Target, UniProt P30636: MSKKLKPFEILEDSCASVCIWLNGEPTAISNRAENLWNKAKYRVATDGAVNEILKRKSFVEWPHIICGDFDSINKQIDTKNAKVVHLPDQDYTDLSKSVQWCLEQKTLTSWEFENIVVLGGLNGRFDHTMSTLSSLIRFVDSQTPVIVLDSRNLVLAVPTGDSNLDVNLEMTTKMCGIIPIVQKETIVSSIGLKYEMENLALEFGKLISTSNEVTTSQVFLKSSSSLIFSIELENWVYKLDSL

Starting nanobody binder, numbered sequentially along its chain: EVQLVESGGGLVQPGRSLTLSCAASGFTFSDYYYGWYRQAPGKQRELVAAIFEGGKLAVDSVRGRFTISRDNAKNSIYLQMNSLRPEDTALYYCARYTSGIWVAEGFDYWGQGTQVTVSS

Co-folded model of the target and the binder:
């Protein structure tokens, strides 16, 4: 059974999203990311993101939820009207805990949303980038897609088996990567890429697919393990004939 | 000495077929992976197809028309080229994959090339 992946839906006006703002480097947040945050049905900020949000108060809406481990009662964050959620488990990353909490809100409350968008986690400290990729793989089988986005990149996990990936060709430079980050050999076949793979063995440390290019709006991937798929976004600032 | 020698090129009409061959010598053939690149006049060299451990890769412009294969017993790599078009006209190189993370960066040893010309 082929899984349908529609990662560009987060960029459409009709899509109901949860947006999670992680501890991000200031240069990773773009006008596109600010718009996604402002239009999100639910805005969730980690405790480390609050100062960056305050710096941008003229451009971004205040969070609905501020979450984190708040490991000291003496470290007060001015939460204003945001609900505070304490996520103290030290065995999981801020991203994993935030995503898990959001998913629980579909069953524990009346939250309704179609995807989770994560801002940050792809820059700054490199070990945080690796942790972000690990979290994407952890949630790869979720009924609610998790997509990570920064100014240049849209990144998601692709599950084992057959997947059809919808790509909005107008929103991307088409440059993409298929990264076998799971610690085993991953056999991949594809349709809709410049460099088509036919039962090609990918493995981190041996062969990975970078500098590939999407050639169609429908990309088929067959994979023996979960993959990371990354695609480069068009920058609206530099493309004046696109909005 | 390491050698990759291409053969099988020539002048053909559009729609016809050719098989290119690459004979390898001077190293243990089965230890490596291989690909075909091509370079048209005034163009950059581009990857056409590559063959690895049971898996293959081909550029989308030749998918369904070109098939790469290898024969370890004959120390040879082949490119079966069907339904040839004028834009397939190029000098075709056999290449050895020795290392790298992505196919385009992994080939570092090249043959002399064999010319394929597709015209009426």
């Amino acid at each position: 059974m082929s899984k349908k992946l529609k990662p560009f839906e987060i960029l459409e006006d009709s899509c109901a999203s949860v947006c999670i703002w992680l501890n991000g480097e200031p240069t990773a947040i773009s006008n596109r990311a600010e718009n996604l945050w402002n239009k999100a049905k639910y805005r969730v900020a980690t405790d480390g993101a609050v100062n960056e949000i305050l710096k941008r108060k003229s451009f971004v809406e205040w969070p609905h939820i501020i979450c984190g481990d708040f490991d000291s009662i003496n470290k007060q964050i001015d939460t204003k009207n945001a609900k505070v959620v304490h996520l103290p488990d030290q065995d999981y990353t801020d991203l994993s805990k935030s995503v898990q909490w959001c998913l629980e809100q579909k069953t524990l409350t009346s939250w309704e949303f179609e995807n989770i968008v994560v801002l940050g986690g792809l820059n700054g400290r490199f070990d945080h980038t690796m942790s972000t990729l690990s979290s994407l793989i952890r949630f790869v089988d979720s009924q609610t897609p998790v997509i990570v986005l920064d100014s240049r990149n849209l990144v998601l996990a692709v599950p084992t088996g057959d997947s059809n990936l919808d790509v909005n060709l107008e929103m991307t430079t088409k440059m993409c990567g298929i990264i076998p980050i799971v610690q085993k050999e991953t056999i991949v076949s594809s349709i809709g890429l410049k460099y088509e793979m036919e039962n090609l063995a990918l493995e981190f440390g041996k062969l990975i697919s970078t500098s590939n290019e999407v050639t169609t709006s429908q990309v088929f991937l067959k994979s023996s393990s979960s993959l990371i798929f990354s695609i480069e976004l068009e920058n609206w600032v530099y493309k004046l004939d696109s909005l | 000495e390491v050698q990759l020698v291409e053969s099988g090129g020539g002048l053909v009409q559009p729609g016809r077929s050719l098989t290119l061959s690459c004979a390898a010598s001077g190293f243990t053939f089965s230890d490596y992976y291989y690909g075909w690149y091509r370079q048209a006049p005034g163009k950059q060299r581009e990857l056409v197809a590559a063959i690895f451990e049971g898996g293959k890769l081909a550029v989308d412009s030749v998918r369904g028309r070109f098939t790469i294969s290898r024969d370890n017993a004959k120390n040879s790599i082949y490119l079966q080229m069907n339904s040839l078009r004028p834009e397939d006209t190029a000098l075709y190189y056999c290449a050895r994959y020795t290392s790298g993370i992505w196919v385009a960066e992994g080939f570092d040893y090249w043959g002399q090339g064999t010319q394929v010309t597709v015209s009426s």

All structures and binding effects described here are computed estimates that remain to be tested by experiment.

## Step 1: p.Gly55His

The model says p.Gly55His, in CDR2, greatly weakens the interface. In the starting design, binder Gly55 only grazes target Glu198, Asn199 and Leu200, and with histidine the binder cannot be placed reliably. There may be no room for a side chain here, or the loop may need a backbone shape that glycine permits. The starting design remains the running best.

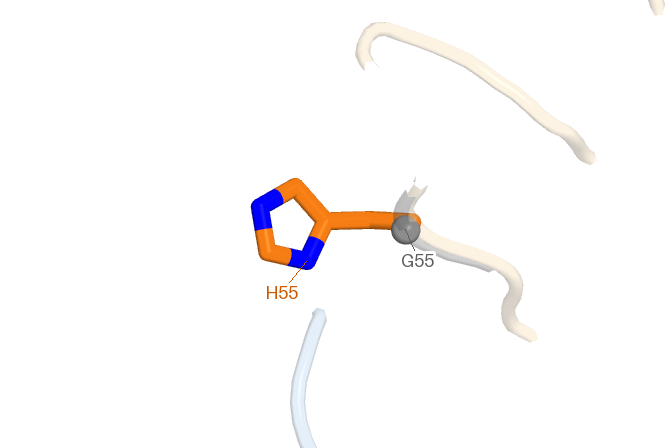
The site of p.Gly55His, with the old binder overlaid on the new pose, the old side chain gray and the new one orange; target residues, blue in other close-ups, are too distant to draw. Here and below, any dashes link polar atoms that lie close in one sampled model; only those that persist from model to model count as bonds in the text.

## Step 2: p.Phe52His

For p.Phe52His, also in CDR2, the predicted verdict is a large loss. Binder Phe52 rests against Leu200 and Leu207, two hydrophobic strand residues of the target, whereas the variant has no dependable binding pose. Histidine is smaller and more polar, and probably covers this leucine pair poorly. The change is dropped.

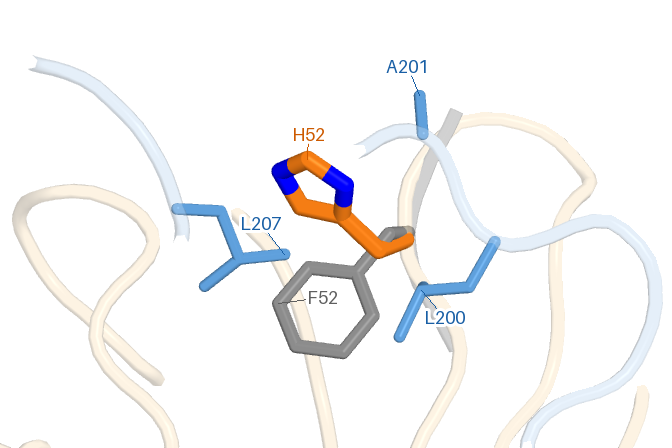
The site of p.Phe52His, with target Leu200, Ala201 and Leu207.

## Step 3: p.Phe52Ile

With p.Phe52Ile, predicted target engagement is sharply reduced relative to the running best. The model again finds no trustworthy arrangement once the ring facing target Leu200 and Leu207 is removed. Isoleucine is nonpolar but shorter and branched, which suggests that hydrophobicity alone is insufficient. The change is not kept.

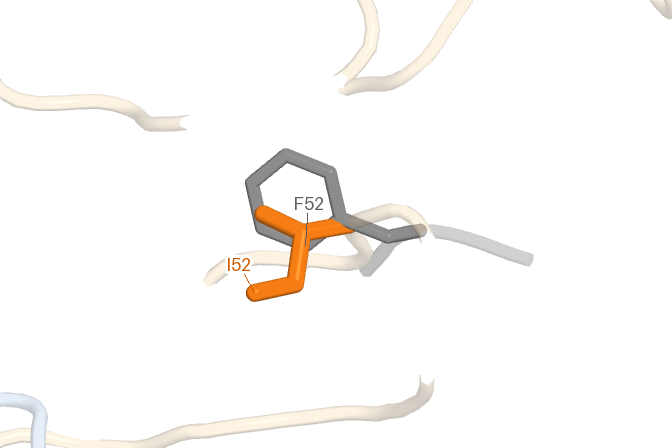
The site of p.Phe52Ile, with the old binder overlaid on the new pose and no target residue near enough to draw.

## Step 4: p.Phe52Tyr

According to the structural model, p.Phe52Tyr increases binding. Tyrosine preserves the packing against target Leu200 and Leu207. Elsewhere, binder Val59 gains contact with target Tyr195, and binder Trp102 in CDR3 with target Met197 and Leu200. No hydrogen bond to the target appears for the added hydroxyl, so the benefit may come from a closer fit around the retained ring. This variant becomes the running best.

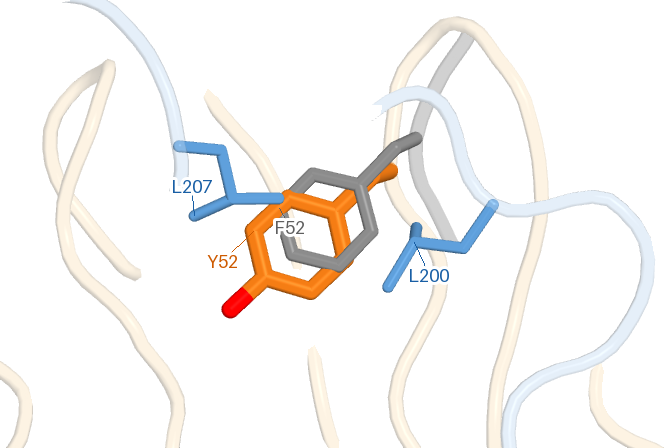
The site of p.Phe52Tyr, with target Leu200 and Leu207.

## Step 5: p.Gly55Ala

The model says p.Gly55Ala severely weakens the interface. Glycine's glancing approach to target Glu198, Asn199 and Leu200 gives way to an uncertain pose. Alanine adds only a methyl group, consistent with a strict limit on space or backbone geometry. Binder Gly55 stays.

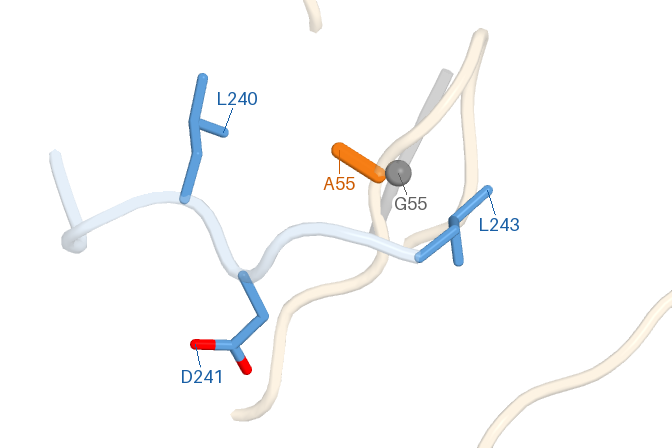
The site of p.Gly55Ala, with the old binder overlaid on the new pose and target Leu240, Asp241 and Leu243 drawn.

## Step 6: p.Lys56Ser

The computed verdict on p.Lys56Ser, in CDR2, is a large loss. Binder Lys56 lies against target Glu198, a strand residue, and their backbones share a hydrogen bond. Serine could in principle keep that bond, yet the variant has no reliable placement. A larger side chain may help hold this segment in position, although the contacts do not establish this. The change is dropped.

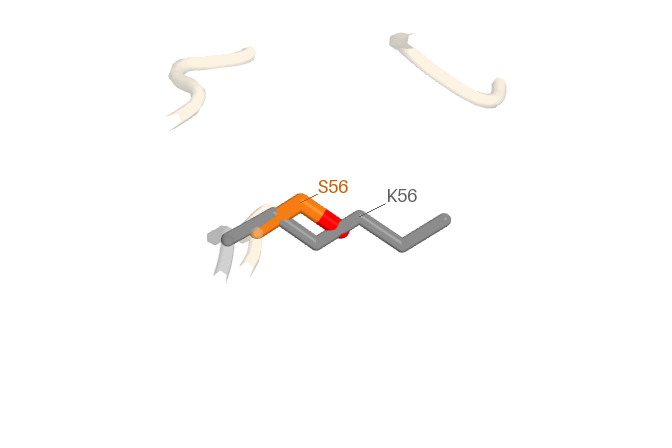
The site of p.Lys56Ser, with the old binder overlaid on the new pose and no target residue near enough to draw.

## Step 7: p.Gly54Met

With p.Gly54Met, in CDR2, modelled engagement is comparable to the running best. Methionine retains glycine's backbone hydrogen bond with target Ala201 and adds packing against target Ile187 and Ala201. The position appears to have room for a long side chain, but this nonpolar contact brings no clear benefit. The change is not carried forward.

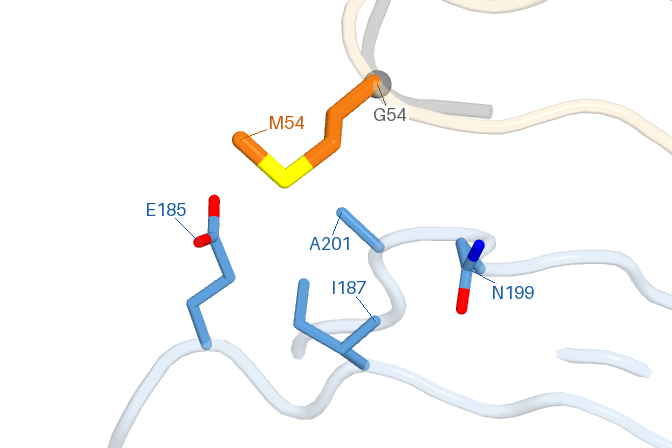
The site of p.Gly54Met, with target Glu185, Ile187, Asn199 and Ala201.

## Step 8: p.Gly54Lys

According to the structural model, p.Gly54Lys increases binding. Lysine keeps the backbone bond with target Ala201, lies against that residue and reaches Glu185 in a target loop to form a salt bridge. Binder Trp102 meanwhile loses contact with target Leu200. Because the similarly long methionine is neutral, charge pairing is the likely source of the gain. The running best now carries Tyr52 and Lys54.

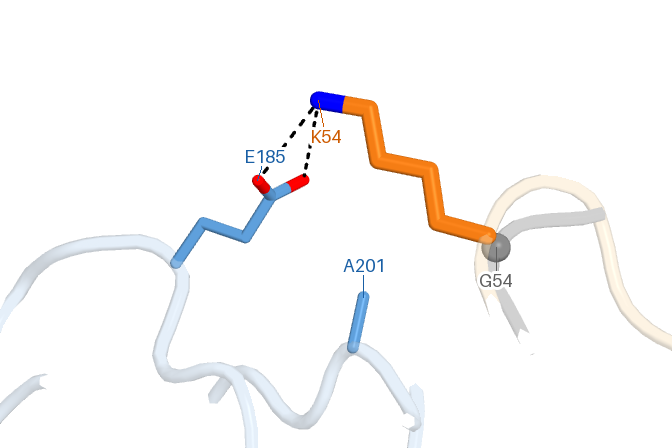
The site of p.Gly54Lys, with target Glu185 and Ala201.

## Step 9: p.Tyr52Ile

The model says p.Tyr52Ile greatly weakens the interface. Isoleucine still touches target Leu200 but no longer reaches Leu207, and binder Lys54 loses both its salt bridge to target Glu185 and its backbone bond with target Ala201. New CDR3 contacts, including a backbone bond between binder Gly100 and target Lys206, do not compensate. A ring spanning both leucines may also position the neighbouring loop. Tyr52 is retained.

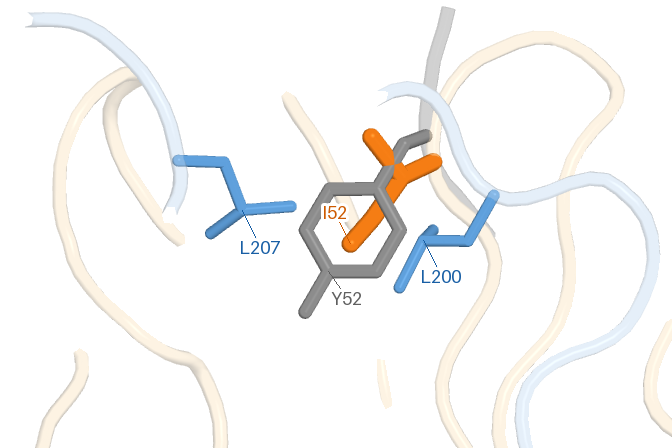
The site of p.Tyr52Ile, with target Leu200 and Leu207.

## Step 10: p.Ala58Trp

For p.Ala58Trp, in CDR2, the predicted verdict is neutral. Tryptophan keeps alanine's backbone hydrogen bond with target Glu196 and adds packing against target Glu196 and Glu198, while CDR3 also gains contacts. However, binder Lys56, Leu57 and Asp60 lose their packing against target Glu198, Tyr195 and Lys194, respectively. These gains and losses may cancel, and the running best is unchanged.

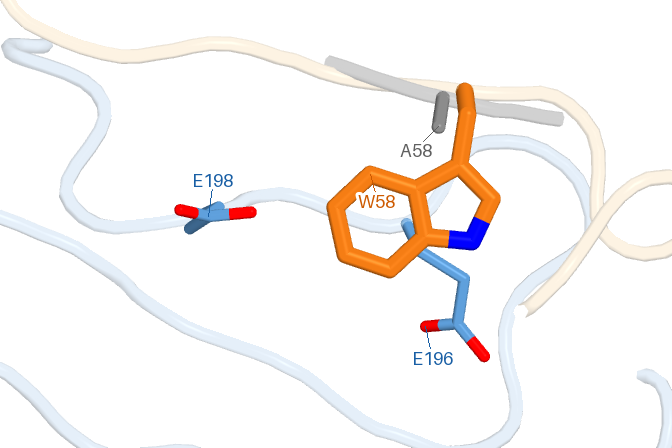
The site of p.Ala58Trp, with target Glu196 and Glu198.

## Step 11: p.Ala58Tyr

With p.Ala58Tyr, predicted engagement improves relative to the running best. Tyrosine maintains the backbone bond with target Glu196 and takes over from binder Lys56 in packing against target Glu198. Unlike tryptophan, it spares the contacts of binder Leu57 and Asp60, so the smaller ring plausibly covers this strand with less disturbance. Tyr58 joins Tyr52 and Lys54 in the running best.

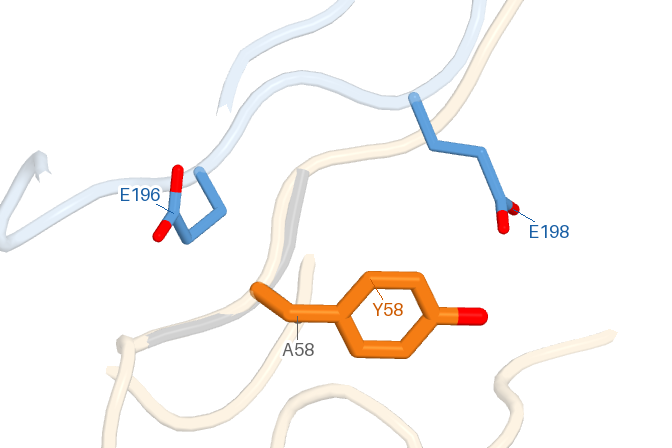
The site of p.Ala58Tyr, with target Glu196 and Glu198.

## Step 12: p.Gly55His

According to the structural model, p.Gly55His sharply decreases binding when applied to the current running best. As in step 1, replacing the glycine beside target Glu198, Asn199 and Leu200 leaves no credible pose. The improvements nearby apparently do not relax this constraint, and the change is dropped.

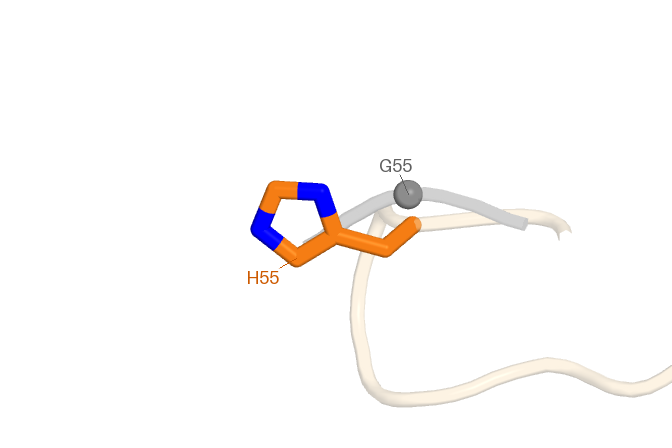
The site of p.Gly55His, with the old binder overlaid on the new pose and no target residue within drawing range.

## Step 13: p.Lys56Tyr

The model says p.Lys56Tyr leaves the interface about as strong as before. The backbone bond with target Glu198 persists, and binder Leu57 gains contact with target Met197. Together with the serine result, obtained on an earlier design, this suggests that side-chain size or backbone preference matters more here than positive charge. The running best keeps Lys56.

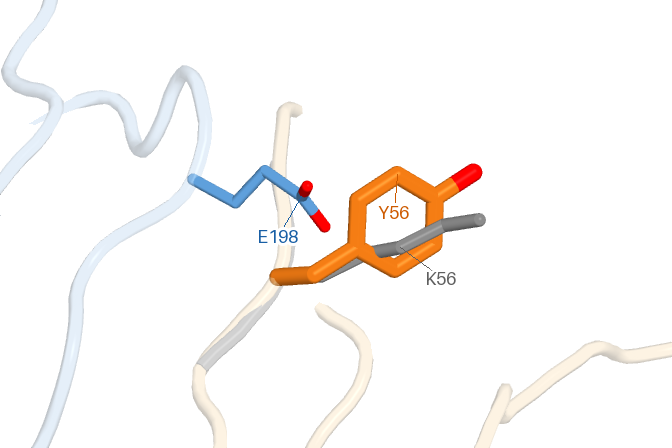
The site of p.Lys56Tyr, with target Glu198.

## Step 14: p.Val103Ile

The computed verdict on p.Val103Ile, in CDR3, is neutral. Valine has no persistent target contact, whereas isoleucine meets target Met197, Leu200, Leu207, Ile208 and Ser209. Binder Ile101 and Ile103 both gain backbone bonds with target Ile208, but binder Trp102 loses its hydrogen bond to the backbone of target Thr210. The loop may be exchanging one arrangement for an equivalent one. The change is not kept.

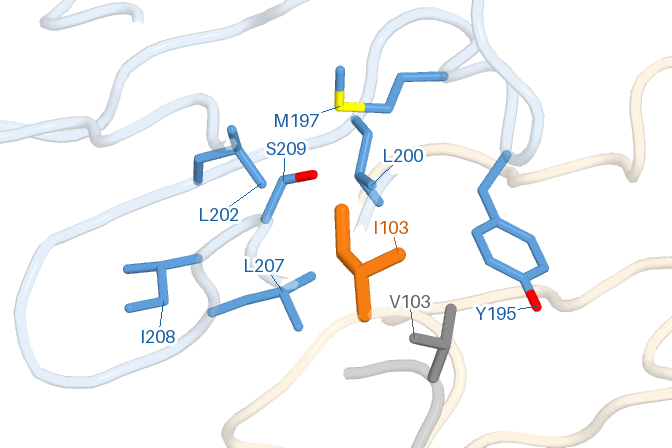
The site of p.Val103Ile, with target Tyr195, Met197, Leu200, Leu202, Leu207, Ile208 and Ser209.

## Overall design and target preferences

The best design of the series combines p.Phe52Tyr, p.Gly54Lys and p.Ala58Tyr, and its predicted binding ranks far above that of the start.

Final sequence: EVQLVESGGGLVQPGRSLTLSCAASGFTFSDYYYGWYRQAPGKQRELVAAIYEKGKLYVDSVRGRFTISRDNAKNSIYLQMNSLRPEDTALYYCARYTSGIWVAEGFDYWGQGTQVTVSS

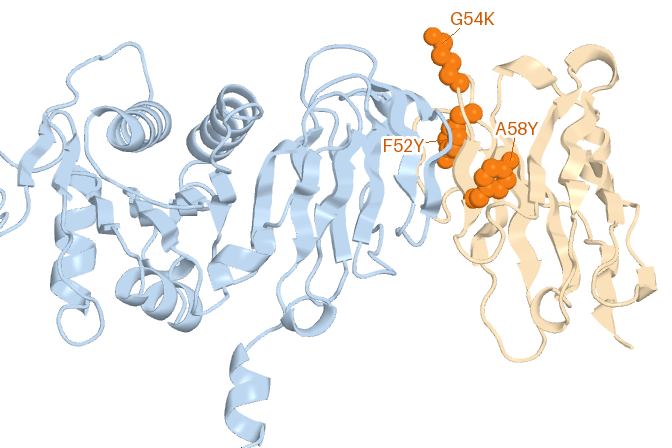
The whole final complex, with the target pale blue, the binder pale orange and the side chains that differ from the start as orange spheres.

The predictions favor a binder whose backbone at positions 54, 56, 58 and 60 hydrogen-bonds to target Ala201, Glu198, Glu196 and Lys194, respectively. Around this pairing, binder Leu47 and Leu57 contact target Tyr195, and binder Trp102 covers target Leu207, Ile208 and Ser209, although no step varies these supporting residues.

The favored side chains are a six-membered aromatic ring at 52, preferably tyrosine, across the target's leucine pair; lysine at 54, facing target Glu185; glycine at 55; a large residue such as lysine or tyrosine at 56; and tyrosine at 58, over target Glu198. The predictions argue against alanine or histidine at 55, histidine or isoleucine at 52, and serine at 56. Extra contact alone, as with binder Met54, Trp58 or Ile103, brings no clear gain in predicted binding.